Side-chain swaps in an antibody Fv against a Sphingomonadaceae DUF2141 domain-containing protein

Target sequence: MAVRITGFRSRAGQVRVRLFGGSPSTYFDKRQALVRIERPVPNTGTVTICIVAPKPGIYAVDVRHDENGNGKTDRSDGGGASGNPRISLMDMLFSRKPKPGAVQFTVRTGQTVVPVTVMYLSGGSFRPAAAD

Starting Fv, with heavy chain (HC) and light chain (LC) each numbered sequentially: VH: QVQLVQSGAEVKKPGSSVKVSCRASGGTLSDYSLSWVRQAPGQGLEWMGGITYFVGLTHYAQKFQGRVTITADASTSTAYMELSSLRSEDTAVYYCARTDHDDDNTFFGQNRGFDYWGQGTLVTVSS VL: AIRMTQSPSSVSASVGDRVTITCRASQSDDTRLAWYQQKPGKAPKLLIYSSTERQSGVPSRFSGSGSGTDFTLTISSLQPEDFATYYCQQIYDAPFTFGPGTKVDIK

Predicted structure:
């Protein structure tokens, strides 16, 4: 599969992609990721991260833009997930994750393209940098 | 090994206020959401409110709105819960509890509940 | 606010018994439920998160199941240290309400 990532507010730092499968209750758990890839953000062009899924099936992905390169998640980082779910402040406040149906996608034989838009904390909400 | 250490027991008169502290060791408050939960003698657990230090957002249960104030001080890794206009039914053990954020995800954490709790602070309201 | 109920309110059981506790939420929330154990004079301890996931260090005899509005905590073979009160909690929407508790006592 190809994860096509857009919405970077800068090309600094690293982009990370994680793949999740199996039970939806394990989605976005760092200990349950099937694949983890971290690369420098390319200076130009479309950012695409290729992942080999172990088999056809239902998966979810998440994306982190570690803009300052510190290797840790902080409020300056960007993030996103398959399906581009809307993230509320209540979701942040109490560590709520999106419903499985909002983030799942099907991998078949052949290439699957998964678009993910990176979002950033801006004015007390998460939104794409281009929406500013 | 995160530990949450609360201030000691207090005896208060009706109409007064109490401020309970909760200090985190082995981590920083900026990485967590913190909640306050109380338990009256022989009763169940009651969520009072919470704070996300990262964004500075607070939310209170309607029952306590107007009487409770939750604050945090990152420089001391300490959160506070202040309850005003105390009544005898406010006699309870007050706990702070942490909701873990997955430090690998900016947007949404694991749905992990409260994985660390303070030891509790008994507040007795009597005349 | 989402109301939580638990059943039974108490149960008397012997070591080795299978104990099942149910929790019902007034609104459907797929997987955002936690279970806690509390012993007298102690803070609650997280057992299960995301309705089915055991917290680190929790024995395998504890399991959670369910989705939507109906959730179950099962202790497959009760041990002496398991005599306690058990609470469910929804963490879908504030206020993050607890169930009223289920006391598991020695028979």
């Amino acid at each position: 599969m190809a994860v096509r990532i857009t919405g970077f507010r800068s090309r600094a730092g690293q982009v990370r992609v994680r793949l999740f499968g199996g039970s939806p209750s394990t989605y976005f758990d760092k200990r349950q990721a099937l694949v983890r890839i971290e690369r420098p953000v390319p200076n130009t062009g479309t950012v695409t991260i290729c992942i080999v899924a172990p088999k056809p099936g239902i998966y979810a992905v998440d994306v982190r833009h570690d803009e300052n390169g510190n290797g840790k998640t902080d409020r300056s980082d960007g993030g996103g997930a398959s399906g581009n779910p809307r993230i509320s402040l209540m979701d942040m406040l109490f560590s709520r994750k999106p419903k499985p149906g909002a983030v799942q996608f099907t991998v078949r034989t052949g290439q699957t393209v998964v678009p993910v838009t990176v979002m950033y904390l801006s004015g007390g909400s998460f939104r794409p940098a281009a929406a500013d | 090994q995160v530990q949450l250490v609360q201030s000691g027991a207090e005896v208060k008169k009706p109409g007064s206020s109490v401020k309970v502290s909760c200090r985190a060791s082995g981590g920083t408050l900026s990485d967590y959401s913190l909640s306050w939960v109380r338990q009256a003698p022989g009763q169940g657990l009651e969520w009072m409110g919470g704070i996300t230090y990262f964004v500075g957002l607070t939310h209170y249960a309607q029952k306590f709105q107007g009487r409770v104030t939750i604050t945090a001080d990152a420089s001391t890794s300490t959160a506070y819960m202040e309850l005003s206009s105390l009544r005898s039914e406010d006699t309870a053990v007050y706990y702070c509890a942490r909701t873990d954020h997955d430090d690998d995800n900016t947007f949404f954490g694991q749905n992990r509940g409260f994985d660390y709790w303070g030891q509790g602070t008994l507040v007795t309201v009597s005349s | 606010a989402i109301r939580m109920t638990q059943s039974p309110s108490s149960v008397s059981a012997s070591v080795g018994d299978r104990v099942t506790i149910t929790c019902r939420a007034s609104q459907s929330d797929d997987t955002r439920l936690a279970w806690y154990q509390q012993k007298p004079g102690k803070a609650p301890k997280l057992l299960i998160y995301s309705s089915t996931e055991r917290q680190s260090g929790v024995p395998s005899r504890f399991s959670g199941s369910g989705s939507g509005t109906d959730f179950t905590l099962t202790i497959s073979s009760l041990q002496p240290e398991d005599f306690a009160t058990y609470y469910c909690q929804q963490i879908y929407d504030a206020p993050f309400t607890f169930g009223p508790g289920t006391k598991v006592d020695i028979k």

The structures and binding effects below, however plausible, were computed and not measured.

1. HC F107N, in CDR-H3, was expected to lower affinity for the target. Phe107 had rested against target Gly79, Ile87, Met119 and Phe126, a largely nonpolar patch. The asparagine candidate could not be placed reliably, so its contacts were uncertain, but a polar amide was probably a poor match for that surface. The starting design remained the current lead.

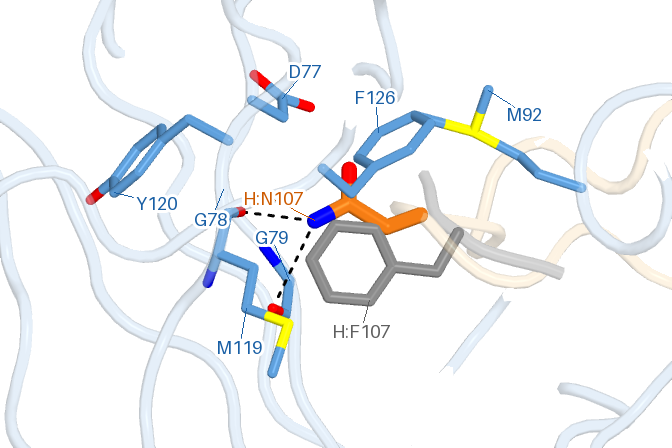
HC F107N near target Gly79, Met119 and Phe126, with the old side chain gray, the new one orange and the target's residues blue. In every panel, a dashed line is a polar contact in that particular model; a bond that most other predictions lack is treated as absent in the text.

2. When introduced into CDR-H3, HC N105Y had little effect on predicted binding. Asn105 had hydrogen-bonded to target Asp62 and, through its backbone, to target Thr73. Tyrosine gave up the Asp62 bond but kept the backbone one and leaned against Thr73, while HC Asp104 gained a salt bridge to target Arg36. Gains and losses apparently balanced, and the swap was not kept.

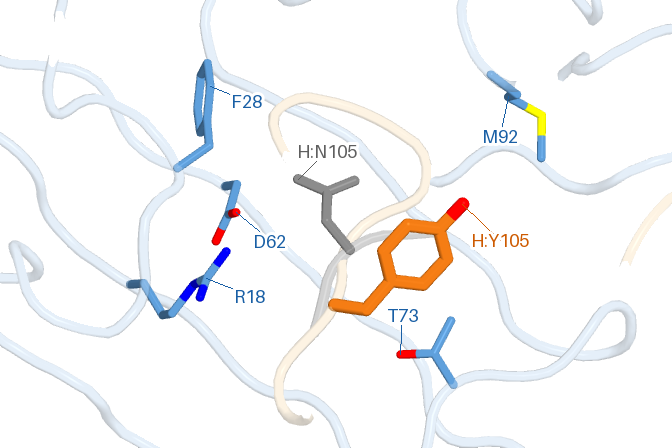
HC N105Y with target Arg18, Asp62 and Thr73.

3. The HC H101G candidate's affinity was estimated to be close to that of the current lead. In CDR-H3, His101 had hydrogen-bonded to target Ser95 and the backbone of target Met92, whereas glycine made no lasting contact. New contacts from HC Phe107 to target Thr73 and Asp77 may have helped compensate. The lead kept its histidine.

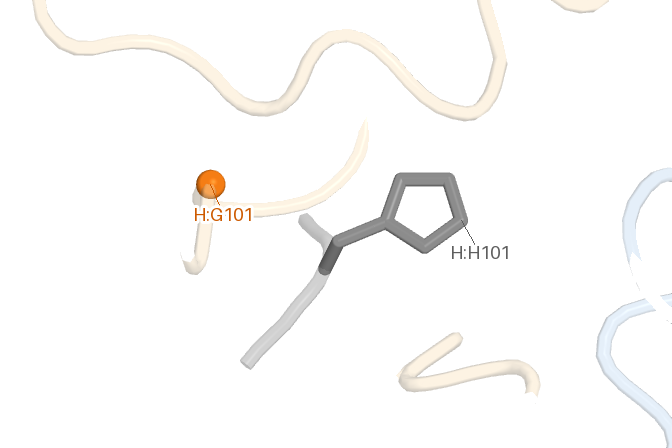
HC H101G, with the old binder laid onto the new pose and no target residue near enough to draw.

4. Here is what HC S35L, in CDR-H1, did in the model: it left affinity about unchanged. Ser35 had no persistent contact with the target, and leucine only grazed target Leu93 and Phe94. A nonpolar side chain suited those neighbors but probably buried too little surface to matter. The swap was set aside.

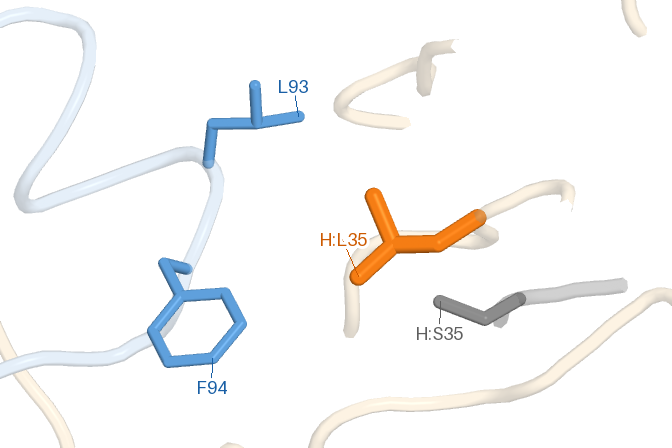
HC S35L beside target Leu93 and Phe94.

5. HC D102N, in CDR-H3, was expected to leave affinity essentially intact. Asp102 had only brushed target Phe28 and Lys30. Asparagine, which can donate a hydrogen bond where aspartate cannot, made one to the Phe28 backbone. That bond may have been worth little in competition with water, and the current lead stayed as it was.

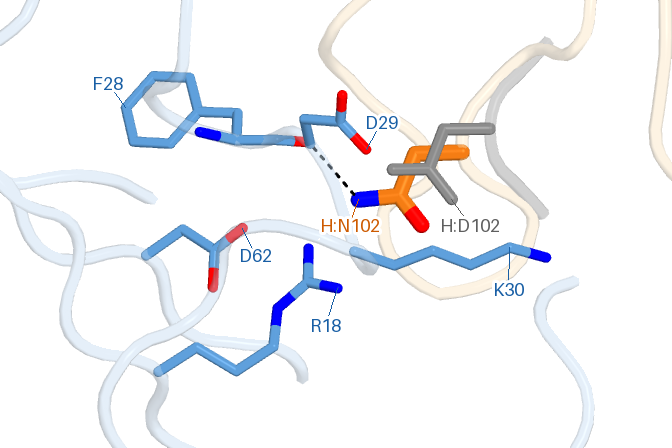
HC D102N with target Phe28, Asp29 and Lys30.

6. Placed in CDR-L3, LC F96Y impaired predicted binding. Phe96 had packed against Phe94, part of a hydrophobic helical stretch of the target. No trustworthy pose emerged for the tyrosine candidate, so any explanation was tentative: the added hydroxyl may have lacked room or a polar partner. The swap was dropped.

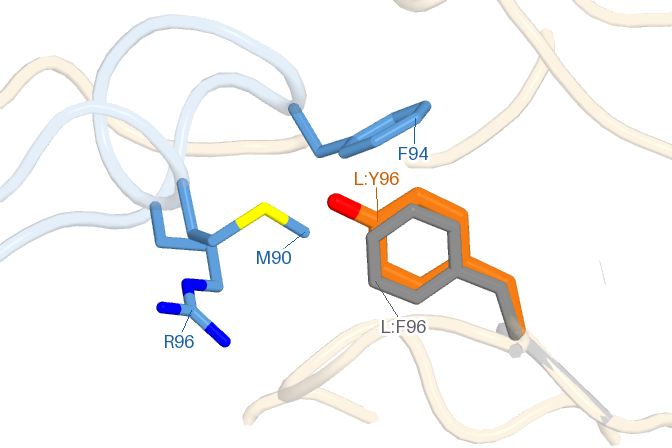
LC F96Y, laid onto the earlier design's pose, with target Met90, Phe94 and Arg96.

7. With HC F54P in CDR-H2, estimated affinity stayed near that of the current lead. Phe54 had lain against target Asp74, Arg75, Met92 and Leu121, with a backbone hydrogen bond to Arg75. Proline retained only the packing on Arg75, which HC Asp31 now also touched. The contacts did not make clear why so much could be shed at so little cost. Phenylalanine stayed.

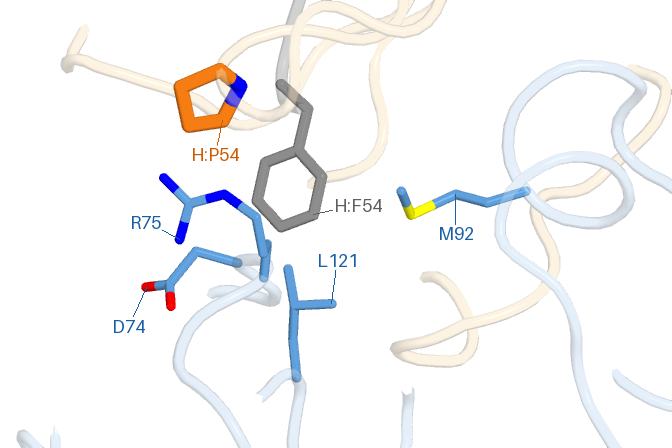
HC F54P among target Asp74, Arg75, Met92 and Leu121.

8. As for LC F96P, it raised modelled affinity. Proline packed against target Phe94 just as phenylalanine had. The gains appeared across the chain boundary, where HC Ser33 hydrogen-bonded to the backbone of target Met92, HC His101 packed against that methionine, and HC Thr99 met target Ser95. Taken with the tyrosine result, this suggested that a compact nonpolar residue let the target helix settle more snugly. This candidate became the current lead.

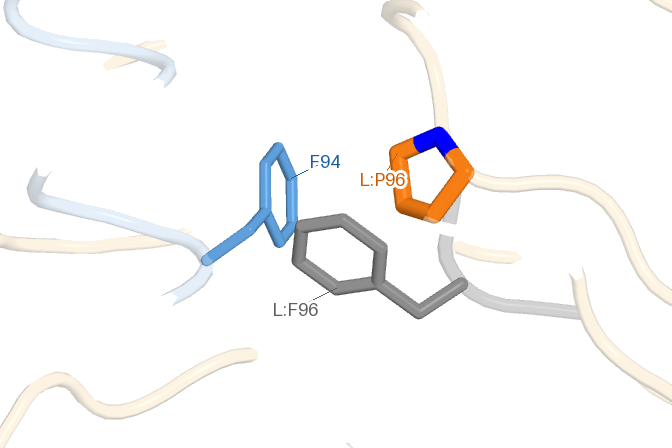
LC F96P against target Phe94.

9. LC I91R, in CDR-L3, was expected to make little difference to affinity. Arginine preserved the backbone hydrogen bond that Ile91 had made to target Arg96, and it also packed on target Phe94 and bonded to its backbone. However, HC Thr99 lost touch with Phe94 and HC Asp103 lost its salt bridge to target Lys30, perhaps cancelling the benefit. The swap was not adopted.

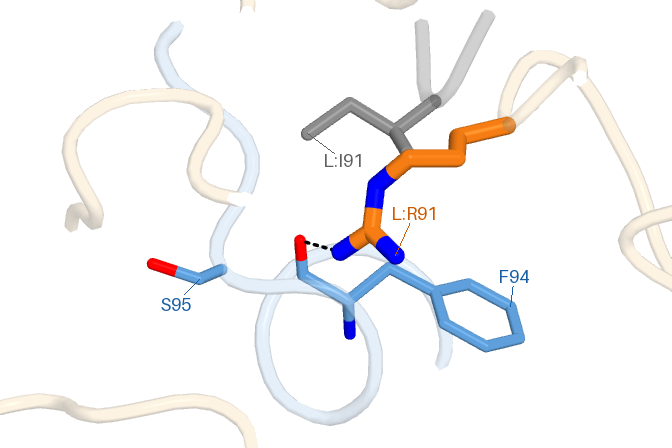
LC I91R with target Phe94 and Ser95.

10. Introducing HC F107P left predicted binding much as it was. Proline still lay against target Gly79, Ile87 and Phe126, giving up only Met119 from the patch that phenylalanine had covered. Since asparagine had fared worse here, albeit in the earlier lead, nonpolar character seemed to matter more than aromaticity. The current lead retained Phe107.

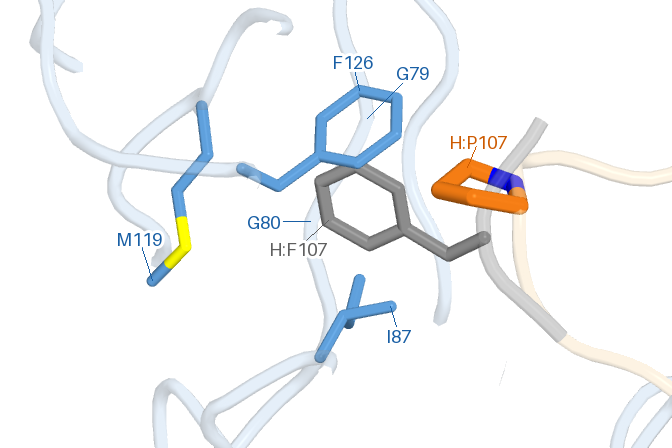
HC F107P with target Gly79, Ile87, Met119 and Phe126.

11. The affinity of the HC D103T candidate was estimated to be similar to the current lead's. Threonine at this CDR-H3 position kept the backbone hydrogen bond to target Thr73 but could not form aspartate's salt bridge to target Lys30. Either that ion pair contributed little or a new one, between LC Asp30 and target Lys99, made up for it. The swap was not carried forward.

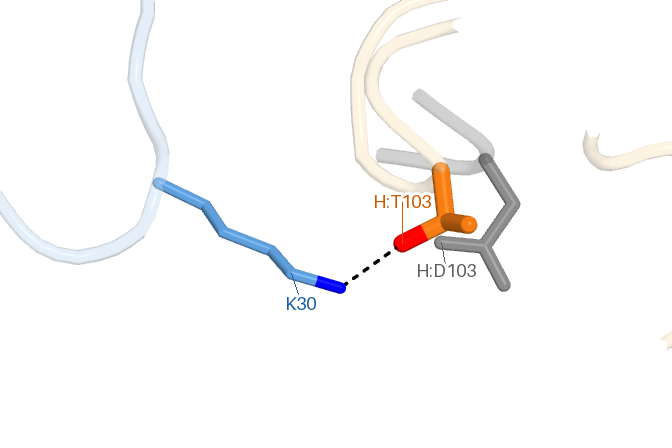
HC D103T beside target Lys30.

12. Here is what the model made of HC L57F, in CDR-H2: affinity rose. Leu57 had touched only Leu89 on the target, while phenylalanine spanned both Leu89 and Met90. The broader ring probably covered more of the hydrophobic helix, and a new salt bridge from HC Asp104 to target Arg64 may also have helped. This candidate, carrying LC F96P as well, took over as the current lead.

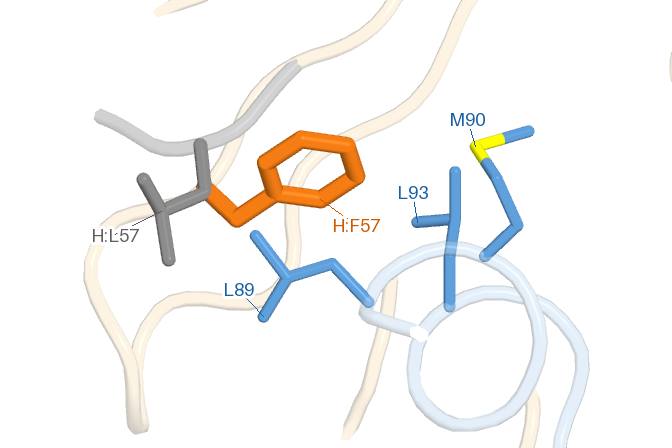
HC L57F with target Leu89, Met90 and Leu93.

13. HC G50I, in CDR-H2, was expected to lower affinity sharply. Gly50 had scarcely reached target Leu93, and isoleucine now pressed on target Phe94. Meanwhile, HC Ser33 stopped packing on Leu93, HC Thr99 came away from target Ser95, and HC Gly109 lost its backbone bond to target Arg96. Although hydrophobic like its neighbors, the branched side chain probably took up space the helix needed. Glycine was retained.

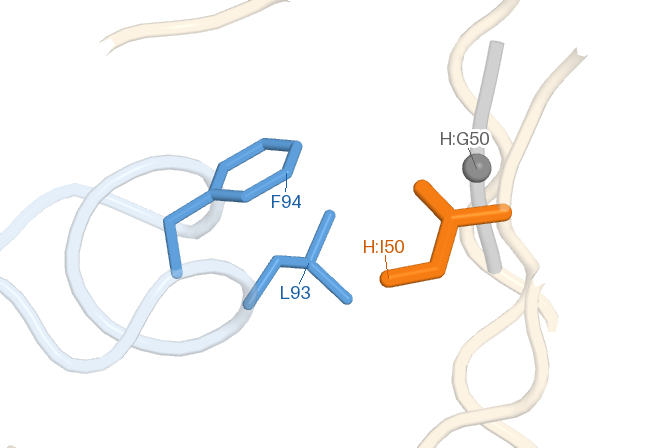
HC G50I next to target Leu93 and Phe94.

14. When introduced into CDR-L1, LC R32K improved predicted binding. Arg32 had packed against target Arg96 and hydrogen-bonded to the backbone of target Lys97, but it also held its positive charge close to that of Arg96. Lysine kept the packing and the bond without that close approach. It is still positive, so the benefit plausibly came from better placement of the charge. HC Trp47 also gained contact with target Leu93, and the swap joined the current lead.

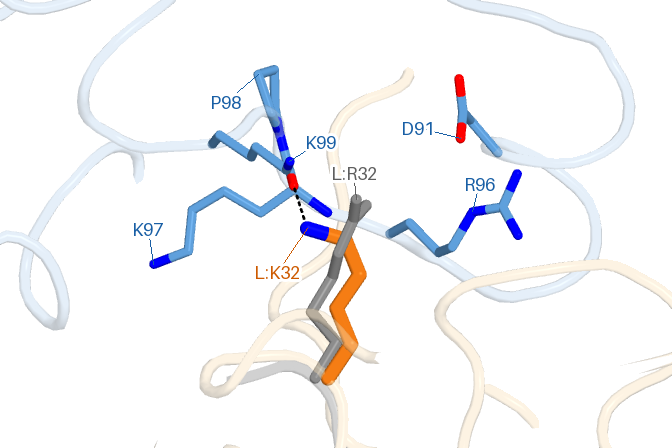
LC R32K with target Arg96, Lys97 and Lys99.

15. For HC R112K, in CDR-H3, affinity was estimated to be lower than that of the current lead. Arg112 had sat near the like charge of target Arg31, whereas lysine merely skimmed target Phe94 and Ser95. Any relief of repulsion came with losses: HC Trp47 left target Leu93, and HC His101 no longer hydrogen-bonded to Ser95. Arginine may have been supporting the loop's shape, and it stayed.

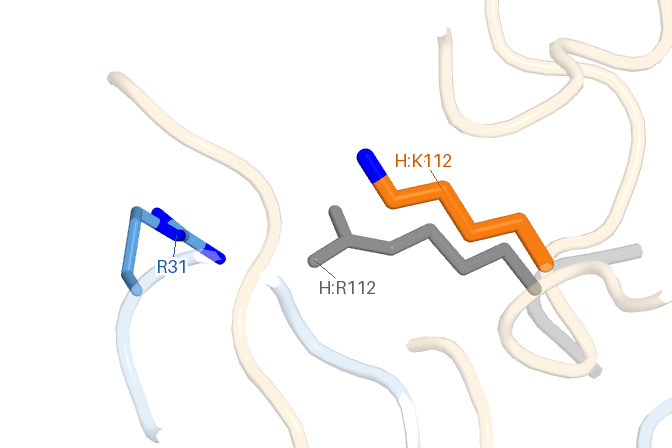
HC R112K with target Arg31.

16. As for LC I91S, it cut modelled affinity by a large margin. In the current lead, Ile91 both packed against target Arg96 and bonded to it through the backbone, but serine hardly reached it. HC Trp47 and HC Thr99 also lost their packing on the target's Leu93 to Ser95 segment. Because arginine had been tolerated earlier, the position seemed to need bulk more than strict hydrophobicity. The swap was rejected.

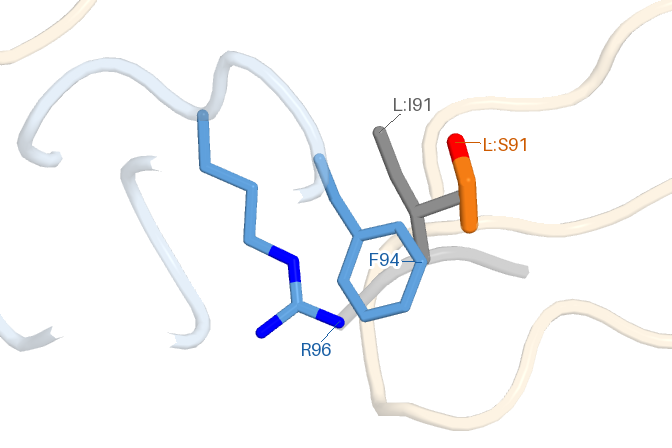
LC I91S with target Phe94 and Arg96.

The best design overall combined LC F96P, HC L57F and LC R32K. It was predicted to bind far better than the starting Fv, with moderate confidence in the modelled interface.

Final Fv sequence: VH: QVQLVQSGAEVKKPGSSVKVSCRASGGTLSDYSLSWVRQAPGQGLEWMGGITYFVGFTHYAQKFQGRVTITADASTSTAYMELSSLRSEDTAVYYCARTDHDDDNTFFGQNRGFDYWGQGTLVTVSS VL: AIRMTQSPSSVSASVGDRVTITCRASQSDDTKLAWYQQKPGKAPKLLIYSSTERQSGVPSRFSGSGSGTDFTLTISSLQPEDFATYYCQQIYDAPPTFGPGTKVDIK

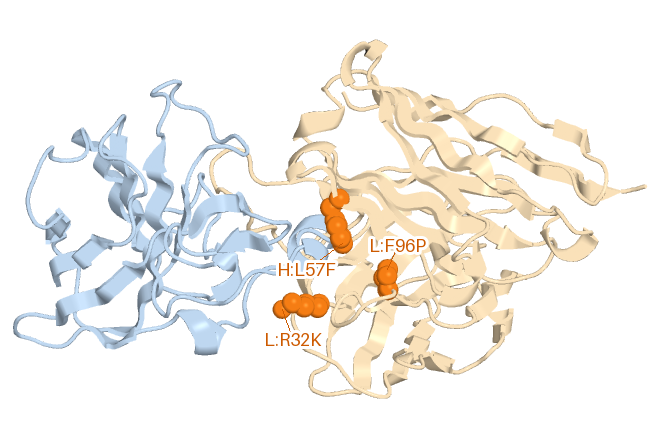
The whole final complex, with the target pale blue, the binder pale orange and the side chains that differ from the start as orange spheres.

The predictions favored a close nonpolar fit around target Leu89, Met90, Met92, Leu93 and Phe94. That meant an aromatic ring at HC 57, compact proline at LC 96 and room left by glycine at HC 50, with HC Trp47 and Thr99 lining the site. In CDR-H3, HC 107 was best kept nonpolar against target Phe126, while HC Phe108, never varied, covered target Phe28, Ala81, Ile87 and Pro98.

Around target Arg96 and Lys97, the predictions favored backbone hydrogen bonds, a substantial side chain at LC 91 and lysine at LC 32. HC 112 did better as arginine than lysine despite the nearby like charge, while the polar contacts of HC 101, 102, 103 and 105 could be changed individually with little predicted effect. The changes to avoid were a polar amide at HC 107, tyrosine at LC 96, added bulk at HC 50 and a small side chain at LC 91.